The binder, a nanobody, covers a largely hydrophobic surface of a LEA type 2 family protein from Gammaproteobacteria, where strands lie beside a helix and nearby loops. Nothing here is measured: all structures and effects on binding are computational predictions.

Target sequence: MAHFIHRLIQLTALCALLSACAGITYHAEPPQISLNNLRLVDAQLFEQHYELTLRVQNTNDTPLYIKGLSYQLTINGTEFAHGVSQHAIDIAPYAEQFVTVSLISNTLGVIQQIQQVSQSNQQAVHFSLSGNISMGAINLATPLYSVPFRKEGAINLADLMPVKGTN

Starting nanobody: QVQLVESGGGLVQAGGSLRLSCVVSGSSFDFFFVGWYRQAPGKQRELVAAIFSGGITFYVDSVKGRFTISKDNAKKTVYLQMNSLKPEDTADYFCNLIESKNILGTVWGQGTQVTVSS

Predicted complex (target, then binder):
Amino acid sequence: MAHFIHRLIQLTALCALLSACAGITYHAEPPQISLNNLRLVDAQLFEQHYELTLRVQNTNDTPLYIKGLSYQLTINGTEFAHGVSQHAIDIAPYAEQFVTVSLISNTLGVIQQIQQVSQSNQQAVHFSLSGNISMGAINLATPLYSVPFRKEGAINLADLMPVKGTN
Amino acid sequence: QVQLVESGGGLVQAGGSLRLSCVVSGSSFDFFFVGWYRQAPGKQRELVAAIFSGGITFYVDSVKGRFTISKDNAKKTVYLQMNSLKPEDTADYFCNLIESKNILGTVWGQGTQVTVSS
Repeated sequence: MAHFIHRLIQLTALCALLSACAGITYHAEPPQISLNNLRLVDAQLFEQHYELTLRVQNTNDTPLYIKGLSYQLTINGTEFAHGVSQHAIDIAPYAEQFVTVSLISNTLGVIQQIQQVSQSNQQAVHFSLSGNISMGAINLATPLYSVPFRKEGAINLADLMPVKGTN
Repeated sequence: QVQLVESGGGLVQAGGSLRLSCVVSGSSFDFFFVGWYRQAPGKQRELVAAIFSGGITFYVDSVKGRFTISKDNAKKTVYLQMNSLKPEDTADYFCNLIESKNILGTVWGQGTQVTVSS
């Protein structure tokens, strides 16, 4: 009786370990996302609308099927703007796509960001683009899993003297 | 290529007024943000006043009630009206523009000197 129970416990533990590892080995490397451009489309009284252009790269030897994106842009650790996209994006192996998505900021948030920057006496503005990528498969509408992403940047205000129009 | 040219600086007595102009060329005057900054000798550059594409304005406390930022779309110009000037307002004044087409980029002018004598 004791030997049977002990072997059953060992078998159950082994099956659990195999199940955990199997889940990890099915995931492709996440796409690489970087900020390409951000432009203002419309400025309303209480909110601003932007177009965000993302460079999305597939570094895998298999296709990636992106079913959606959620993203936010933060400045100095505080949310500046956010958005979601449900537009499907299919990326061939070792390929990239430029994807245009929408962002919204609120007027009070923008004013608070400017006040924070002007009062902090900082020489740099730190910003980050972060969110989640909903991944799926060919011919499936429903996402299978989600992966986080984060891309950071900074503007050094003291060193960003514009080059005057040259030519 | 967008260029900014500031003008209107000079020497003025305390209590006097000046109007700075920032003329924008090489664009449709479609901006997200235009700010006036100032830098006194040996000090860091600081934001003084700003205007956004939606018309909302911002002022630092030290100039509220004395300075007014405005724009003229036809002349592609942003103004800074400076009233009740004080010696501590003495600085180089710079215009900074962020274009609507790329709000991660920025353009600076070369500045215009304001000197307020007591």

Numbering runs sequentially along each chain, without an antibody scheme. Replacements are always in the binder, and each variant is compared with the parent, the best design up to that point.

## F32Y

Phe32 in CDR1 rests against target Leu40 and Tyr50. F32Y, when placed in the parent, is predicted to leave binding where it was. Tyrosine keeps both contacts and adds a hydrogen bond to Tyr50, which may only repay the cost of taking its hydroxyl out of water. The parent stays.

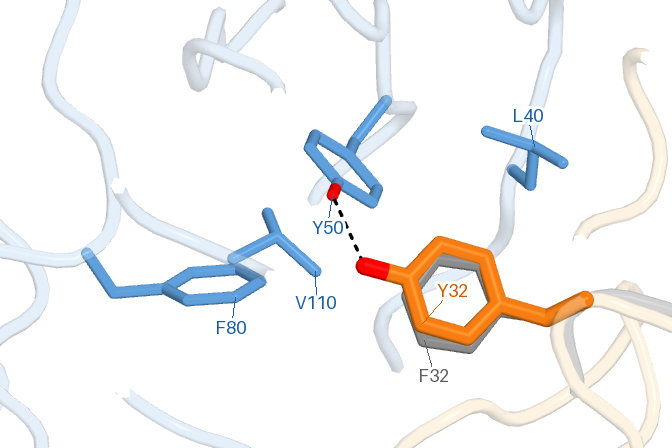
F32Y near target Leu40, Tyr50, Phe80 and Val110, with the old side chain gray, the new one orange and target residues blue. The close-ups each come from a single predicted structure, whose polar contacts are dashed; only those that persist from model to model count as bonds in the text.

## F52G/I103Y

Phe52 in CDR2 touches target helix residues Val110 and Ile114. Ile103 in CDR3 pairs its backbone with target Leu38 and nestles against Leu38, Tyr50 and Phe80. What F52G/I103Y produces is much weaker predicted binding, with no reliable bound arrangement. Glycine may leave a hole, tyrosine may crowd the strands, or both.

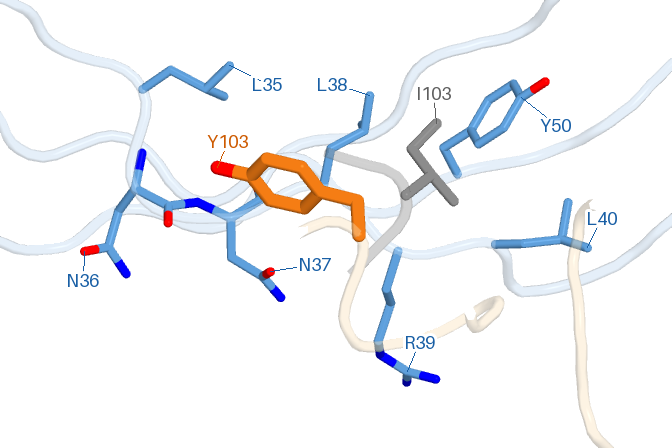
I103Y, laid onto the parent's pose, near target Leu38, Leu40 and Tyr50.

## F58L/S100A

Phe58 in CDR2 lies along target Ile114, Gln115 and Ser118, while Ser100 in CDR3 hydrogen-bonds backbone to backbone with target Leu40. If F58L/S100A is made, binding is likely to be better, and this variant becomes the parent. Leu58 retains Gln115. Ala100 keeps the backbone bond and adds side-chain contact with Leu40, a plausible benefit of a methyl group beside a leucine, though either replacement could be responsible.

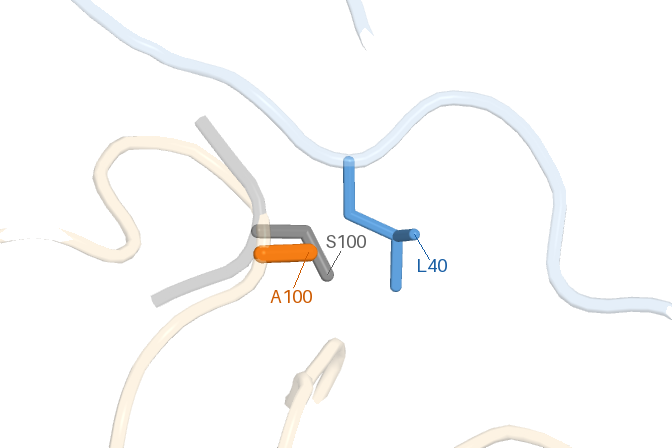
S100A beside target Leu40.

## F31Y

Phe31 in CDR1 only grazes target Leu40. F31Y leaves predicted binding essentially unchanged and is not kept. Tyrosine is just as peripheral, so its hydroxyl probably has little to engage.

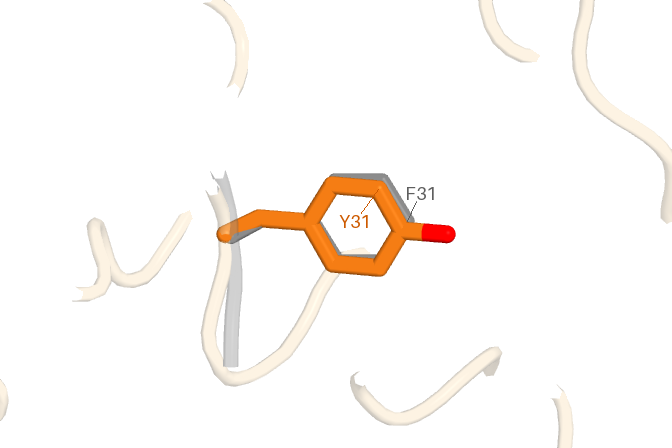
F31Y, with no target residue close enough to draw.

## G54K/N102H/L104F

Gly54 in CDR2 skims target Ala43. In CDR3, Asn102 touches target Asn37, and Leu104 sits among target Leu35, Leu38 and Ile155. G54K/N102H/L104F yields far weaker computed binding and no credible complex. All three side chains grow, so crowding is possible, but its source cannot be assigned.

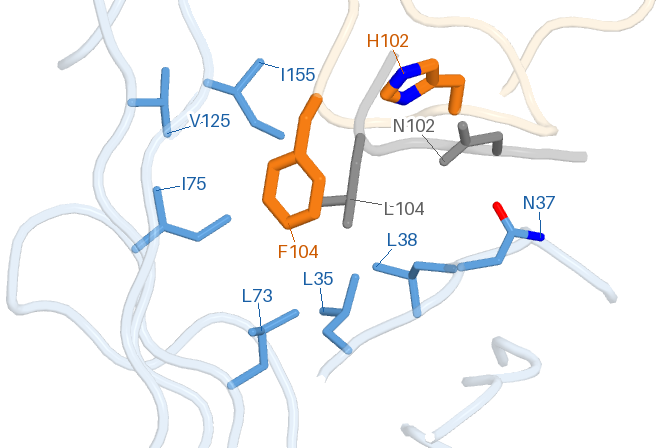
L104F and N102H near target Leu35, Asn37, Leu38 and Ile155.

## K101D/L104F

Lys101 in CDR3 makes a backbone hydrogen bond with target Asn37, and Leu104 meets target Leu35, Leu38 and Ile155. With K101D/L104F, binding is likely to be poorer. Asp101 keeps the bond and gains a salt bridge to target Arg39, and Phe104 keeps leucine's partners, but binder Ala100 loses side-chain contact with target Leu40. The ring may displace the loop, or the new salt bridge may be worth little in water.

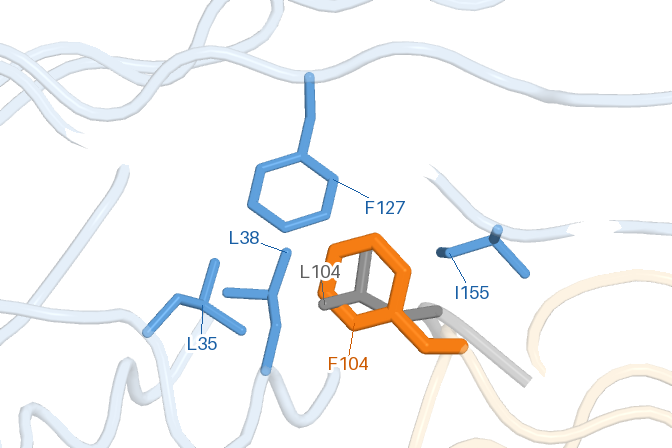
L104F among target Leu35, Leu38, Phe127 and Ile155.

## F32I/K101R/T106A

In the parent, Phe32 contacts target Leu40, Tyr50 and Val110, Lys101 bonds to target Asn37, and Thr106 in CDR3 touches target Leu160. F32I/K101R/T106A shifts predicted binding very unfavorably, leaving the binder without a dependable placement. Losing the flat ring at 32 is one candidate cause, though the other replacements may share the blame.

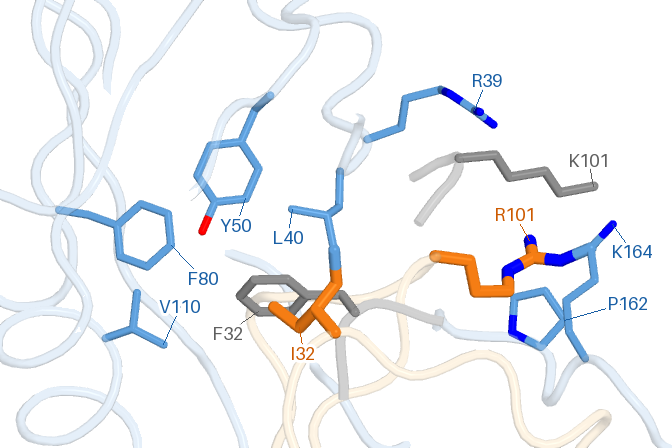
F32I and K101R near target Arg39, Leu40, Tyr50 and Val110.

## A100Y/K101W

Ala100 and Lys101 hold the target strand through backbone bonds to Leu40 and Asn37. What A100Y/K101W produces is much weaker modelled binding, and no convincing complex forms. Adjacent bulky rings probably keep CDR3 from approaching the strand closely enough to pair.

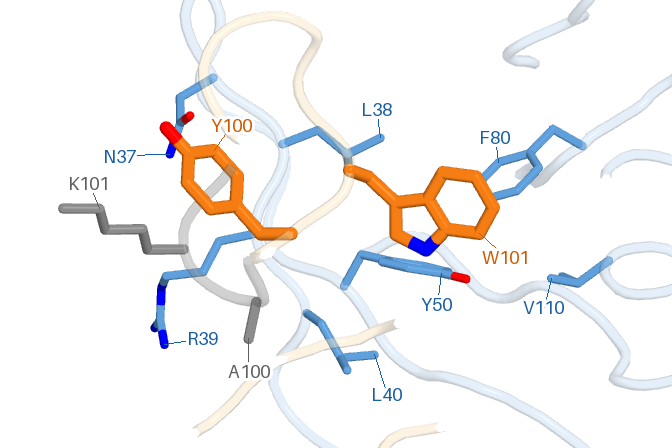
K101W and A100Y, laid onto the parent's pose, near target Asn37, Arg39 and Leu40.

## F32A

The ring of Phe32 spans target Leu40, Tyr50 and Val110. If F32A is made, binding is likely to be poorer. Alanine reaches only Leu40, and binder Ala100 loses its own side-chain contact there. The ring therefore seems to fill the space between the strands and the helix.

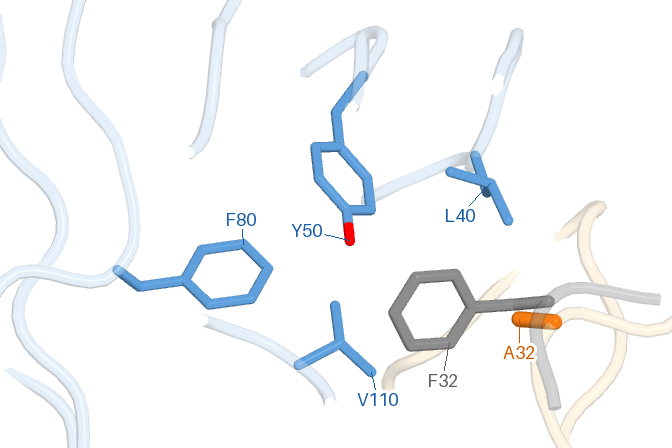
F32A near target Leu40, Tyr50, Phe80 and Val110.

## F33Y/F52L/L58Y

These positions all face the target helix: Phe33 in CDR1 meets Ile114, Phe52 meets Ile111 and Ile114, and Leu58 meets Gln115. F33Y/F52L/L58Y is predicted to leave binding about where it was, so the parent stands. Tyr33 keeps Ile114, Leu52 touches Val110 instead of the isoleucines, and Tyr58 covers Ile114 and Gln115. The helix appears to accept more than one hydrophobic covering.

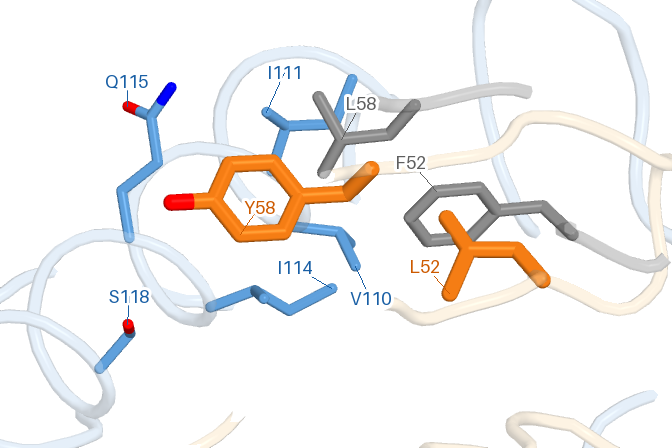
F52L and L58Y along target Val110, Ile111, Ile114 and Gln115.

## A100K

Ala100 sits against target Leu40, bonded to its backbone. A100K produces far weaker predicted binding, with no trustworthy docking. Serine and alanine both fit here, which suggests that a long, charged side chain finds neither room nor a partner.

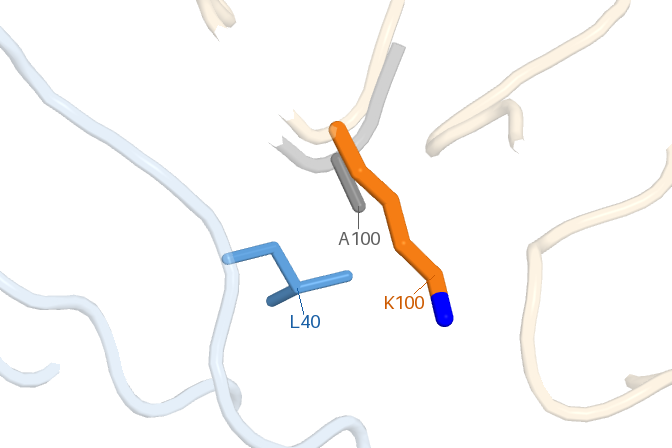
A100K beside target Leu40.

## S53N/L58Y/I103V

Ser53 in CDR2 brushes target Leu40 and Ala43, Leu58 touches target Gln115, and Ile103 contacts target Leu38, Tyr50 and Phe80. With S53N/L58Y/I103V, binding is likely to be comparable, and the parent is retained. Asn53 leans more firmly on the same residues, and Tyr58 keeps Gln115. Val103 preserves the backbone pairing and trades Phe80 for Leu40, so a somewhat smaller aliphatic group seems tolerable.

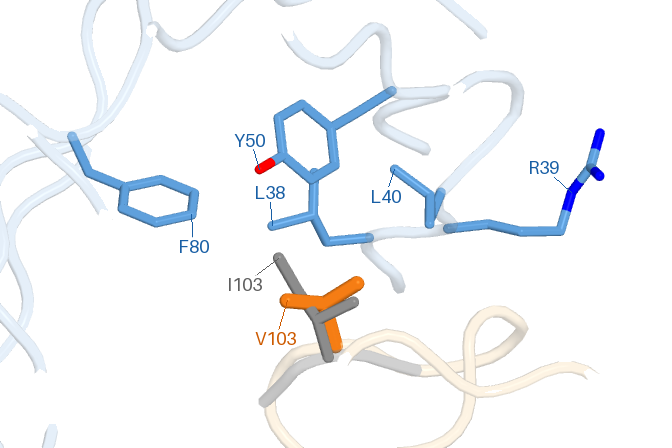
I103V near target Leu38, Leu40, Tyr50 and Phe80.

## A100S/I103G

Ala100 and Ile103 pair with the backbones of target Leu40 and Leu38 and add hydrophobic contact. A100S/I103G shifts computed binding sharply for the worse, and the binder finds no reliable seat. Serine at 100 is compatible with the starting complex, so suspicion falls mainly on Gly103, which removes a side chain and may loosen the loop.

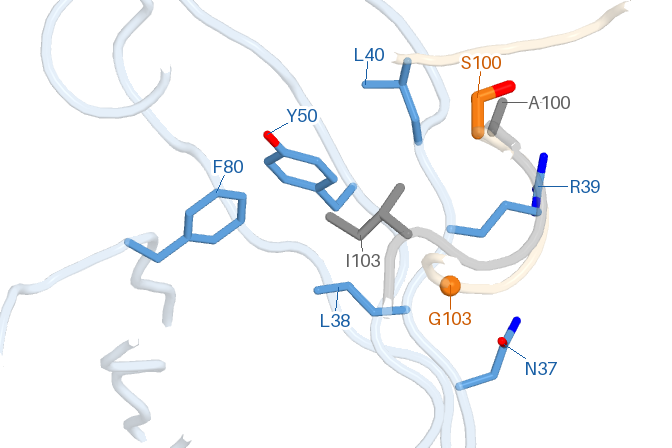
I103G and A100S, laid onto the parent's pose, near target Leu38, Leu40 and Tyr50.

## G54W

Gly54, having no side chain, only just reaches target Ala43. What G54W produces is tighter predicted binding, making this the new parent. Tryptophan lies against target Ala43 and Gln48, probably covering surface that glycine leaves bare. Nearby, binder Phe52 exchanges target Ile111 for Val110.

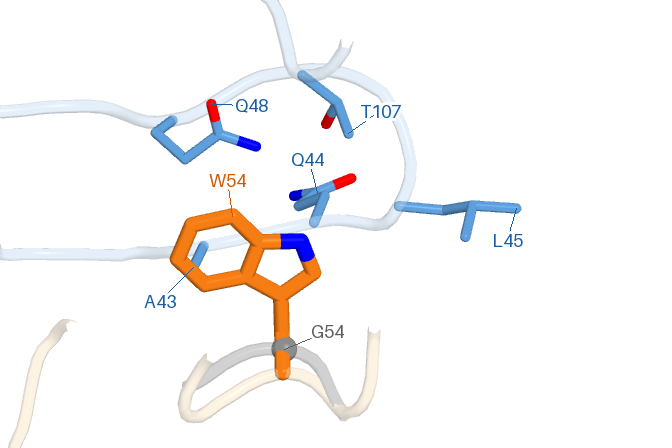
G54W near target Ala43, Leu45, Gln48 and Thr107.

## L58W/G105A

Leu58 now contacts target Ile111 and Ile114, while Gly105 in CDR3 has no lasting target contact. If L58W/G105A is made, binding is likely to be comparable, and neither replacement is kept. Trp58 stretches over target Ile114, Gln115 and Ser118, and Ala105 still has no steady partner. The wider reach may be offset by losing Ile111.

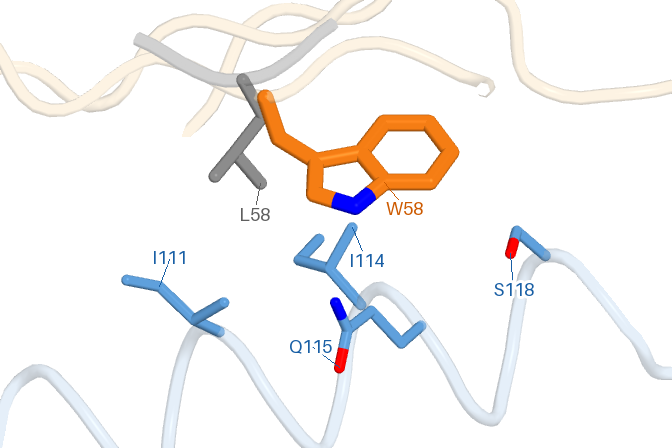
L58W along target Ile111, Ile114, Gln115 and Ser118.

## F52Y/S53Q

Phe52 rests on target Val110 and Ile114, and Ser53 is at the fringe of target Leu40. F52Y/S53Q moves predicted binding strongly downward, with no credible bound structure. A hydroxyl pressed against the hydrophobic helix could be costly, as could the longer glutamine.

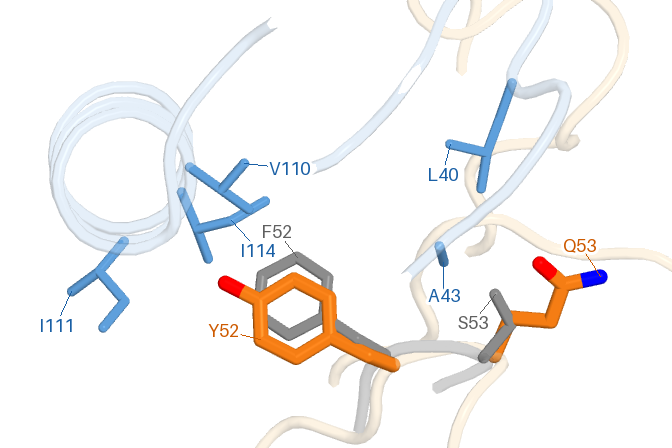
F52Y and S53Q near target Leu40, Ala43, Val110 and Ile114.

## F52L/L58W/I103L

Phe52 and Leu58 together cover target Val110, Ile111 and Ile114, and Ile103 meets target Leu38, Tyr50 and Phe80. F52L/L58W/I103L produces tighter modelled binding and becomes the parent. Leu52 keeps Val110 and Ile114, and Trp58 spans Ile114, Gln115 and Ser118. Leu103 keeps the backbone pairing and gives up Phe80 for Arg39 and Leu40. Binder Trp54 also gains target Leu45, Val110 and a hydrogen bond to Thr107. The smaller residue at 52 may let it settle closer, but no replacement is tested alone.

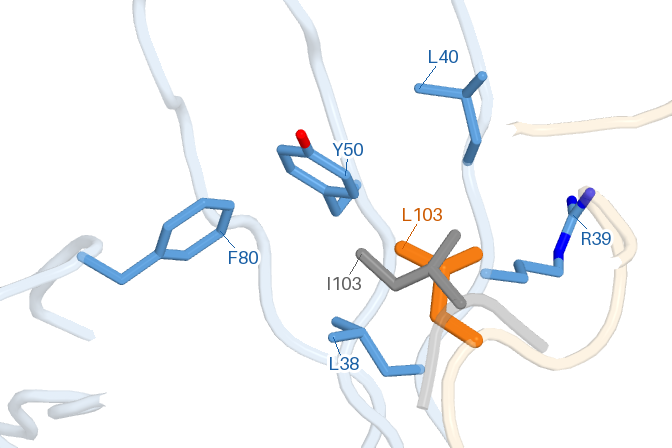
I103L near target Leu38, Arg39, Leu40, Tyr50 and Phe80.

## W54G/W58F

Trp54 contacts target Ala43, Leu45, Gln48 and Val110 and bonds to Thr107, while Trp58 covers target Ile114, Gln115 and Ser118. If W54G/W58F is made, binding is likely to be much poorer, so the parent stays. Phe58 keeps the same partners, whereas Gly54 merely skims Ala43. Together with the predicted gain from G54W alone, this points to the loss of Trp54 as the main cause.

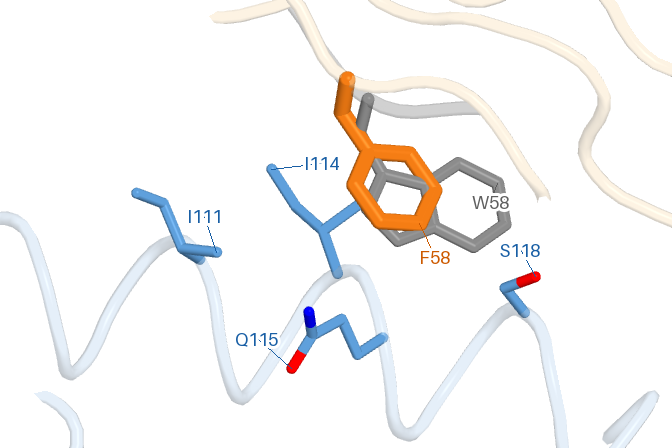
W58F along target Ile111, Ile114, Gln115 and Ser118.

## What the target favors

The best design carries F52L/G54W/F58W/S100A/I103L relative to the start. It is predicted to bind far better, with a confidently modelled interface.

Final nanobody: QVQLVESGGGLVQAGGSLRLSCVVSGSSFDFFFVGWYRQAPGKQRELVAAILSWGITWYVDSVKGRFTISKDNAKKTVYLQMNSLKPEDTADYFCNLIEAKNLLGTVWGQGTQVTVSS

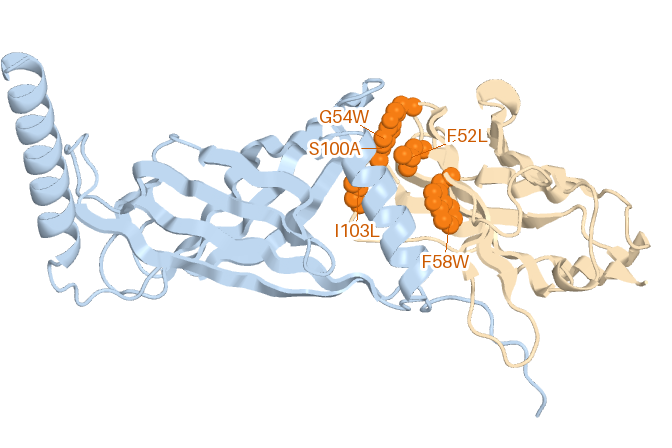
The final complex, target pale blue and binder pale orange, with side chains that differ from the start as orange spheres.

The predictions favor a CDR3 whose backbone bonds to the target strand at Asn37, Leu38 and Leu40. Binder position 100 suits a small residue such as alanine, and 103 an aliphatic one, with leucine in the best design. Leucine at 104 covers target Leu35 and Leu38; both variants with phenylalanine there fare worse, although each has other changes.

Position 32 favors an aromatic ring against target Leu40 and Tyr50. Tryptophan at 54, bridging the region around target Ala43 and the helix, is the best-supported single gain. Along target Val110 to Ser118, the predictions favor hydrophobic cover from positions 33, 52 and 58, with latitude at 58. Framework residues, including Arg45 and Trp108, complete the interface at target Met161.

The predictions disfavor lysine at 100 and alanine at 32 and, on evidence from combined replacements, bulky rings at 100 and 101 and glycine or tyrosine at 52 or 103. An added hydrogen bond or salt bridge does not by itself ensure better predicted binding.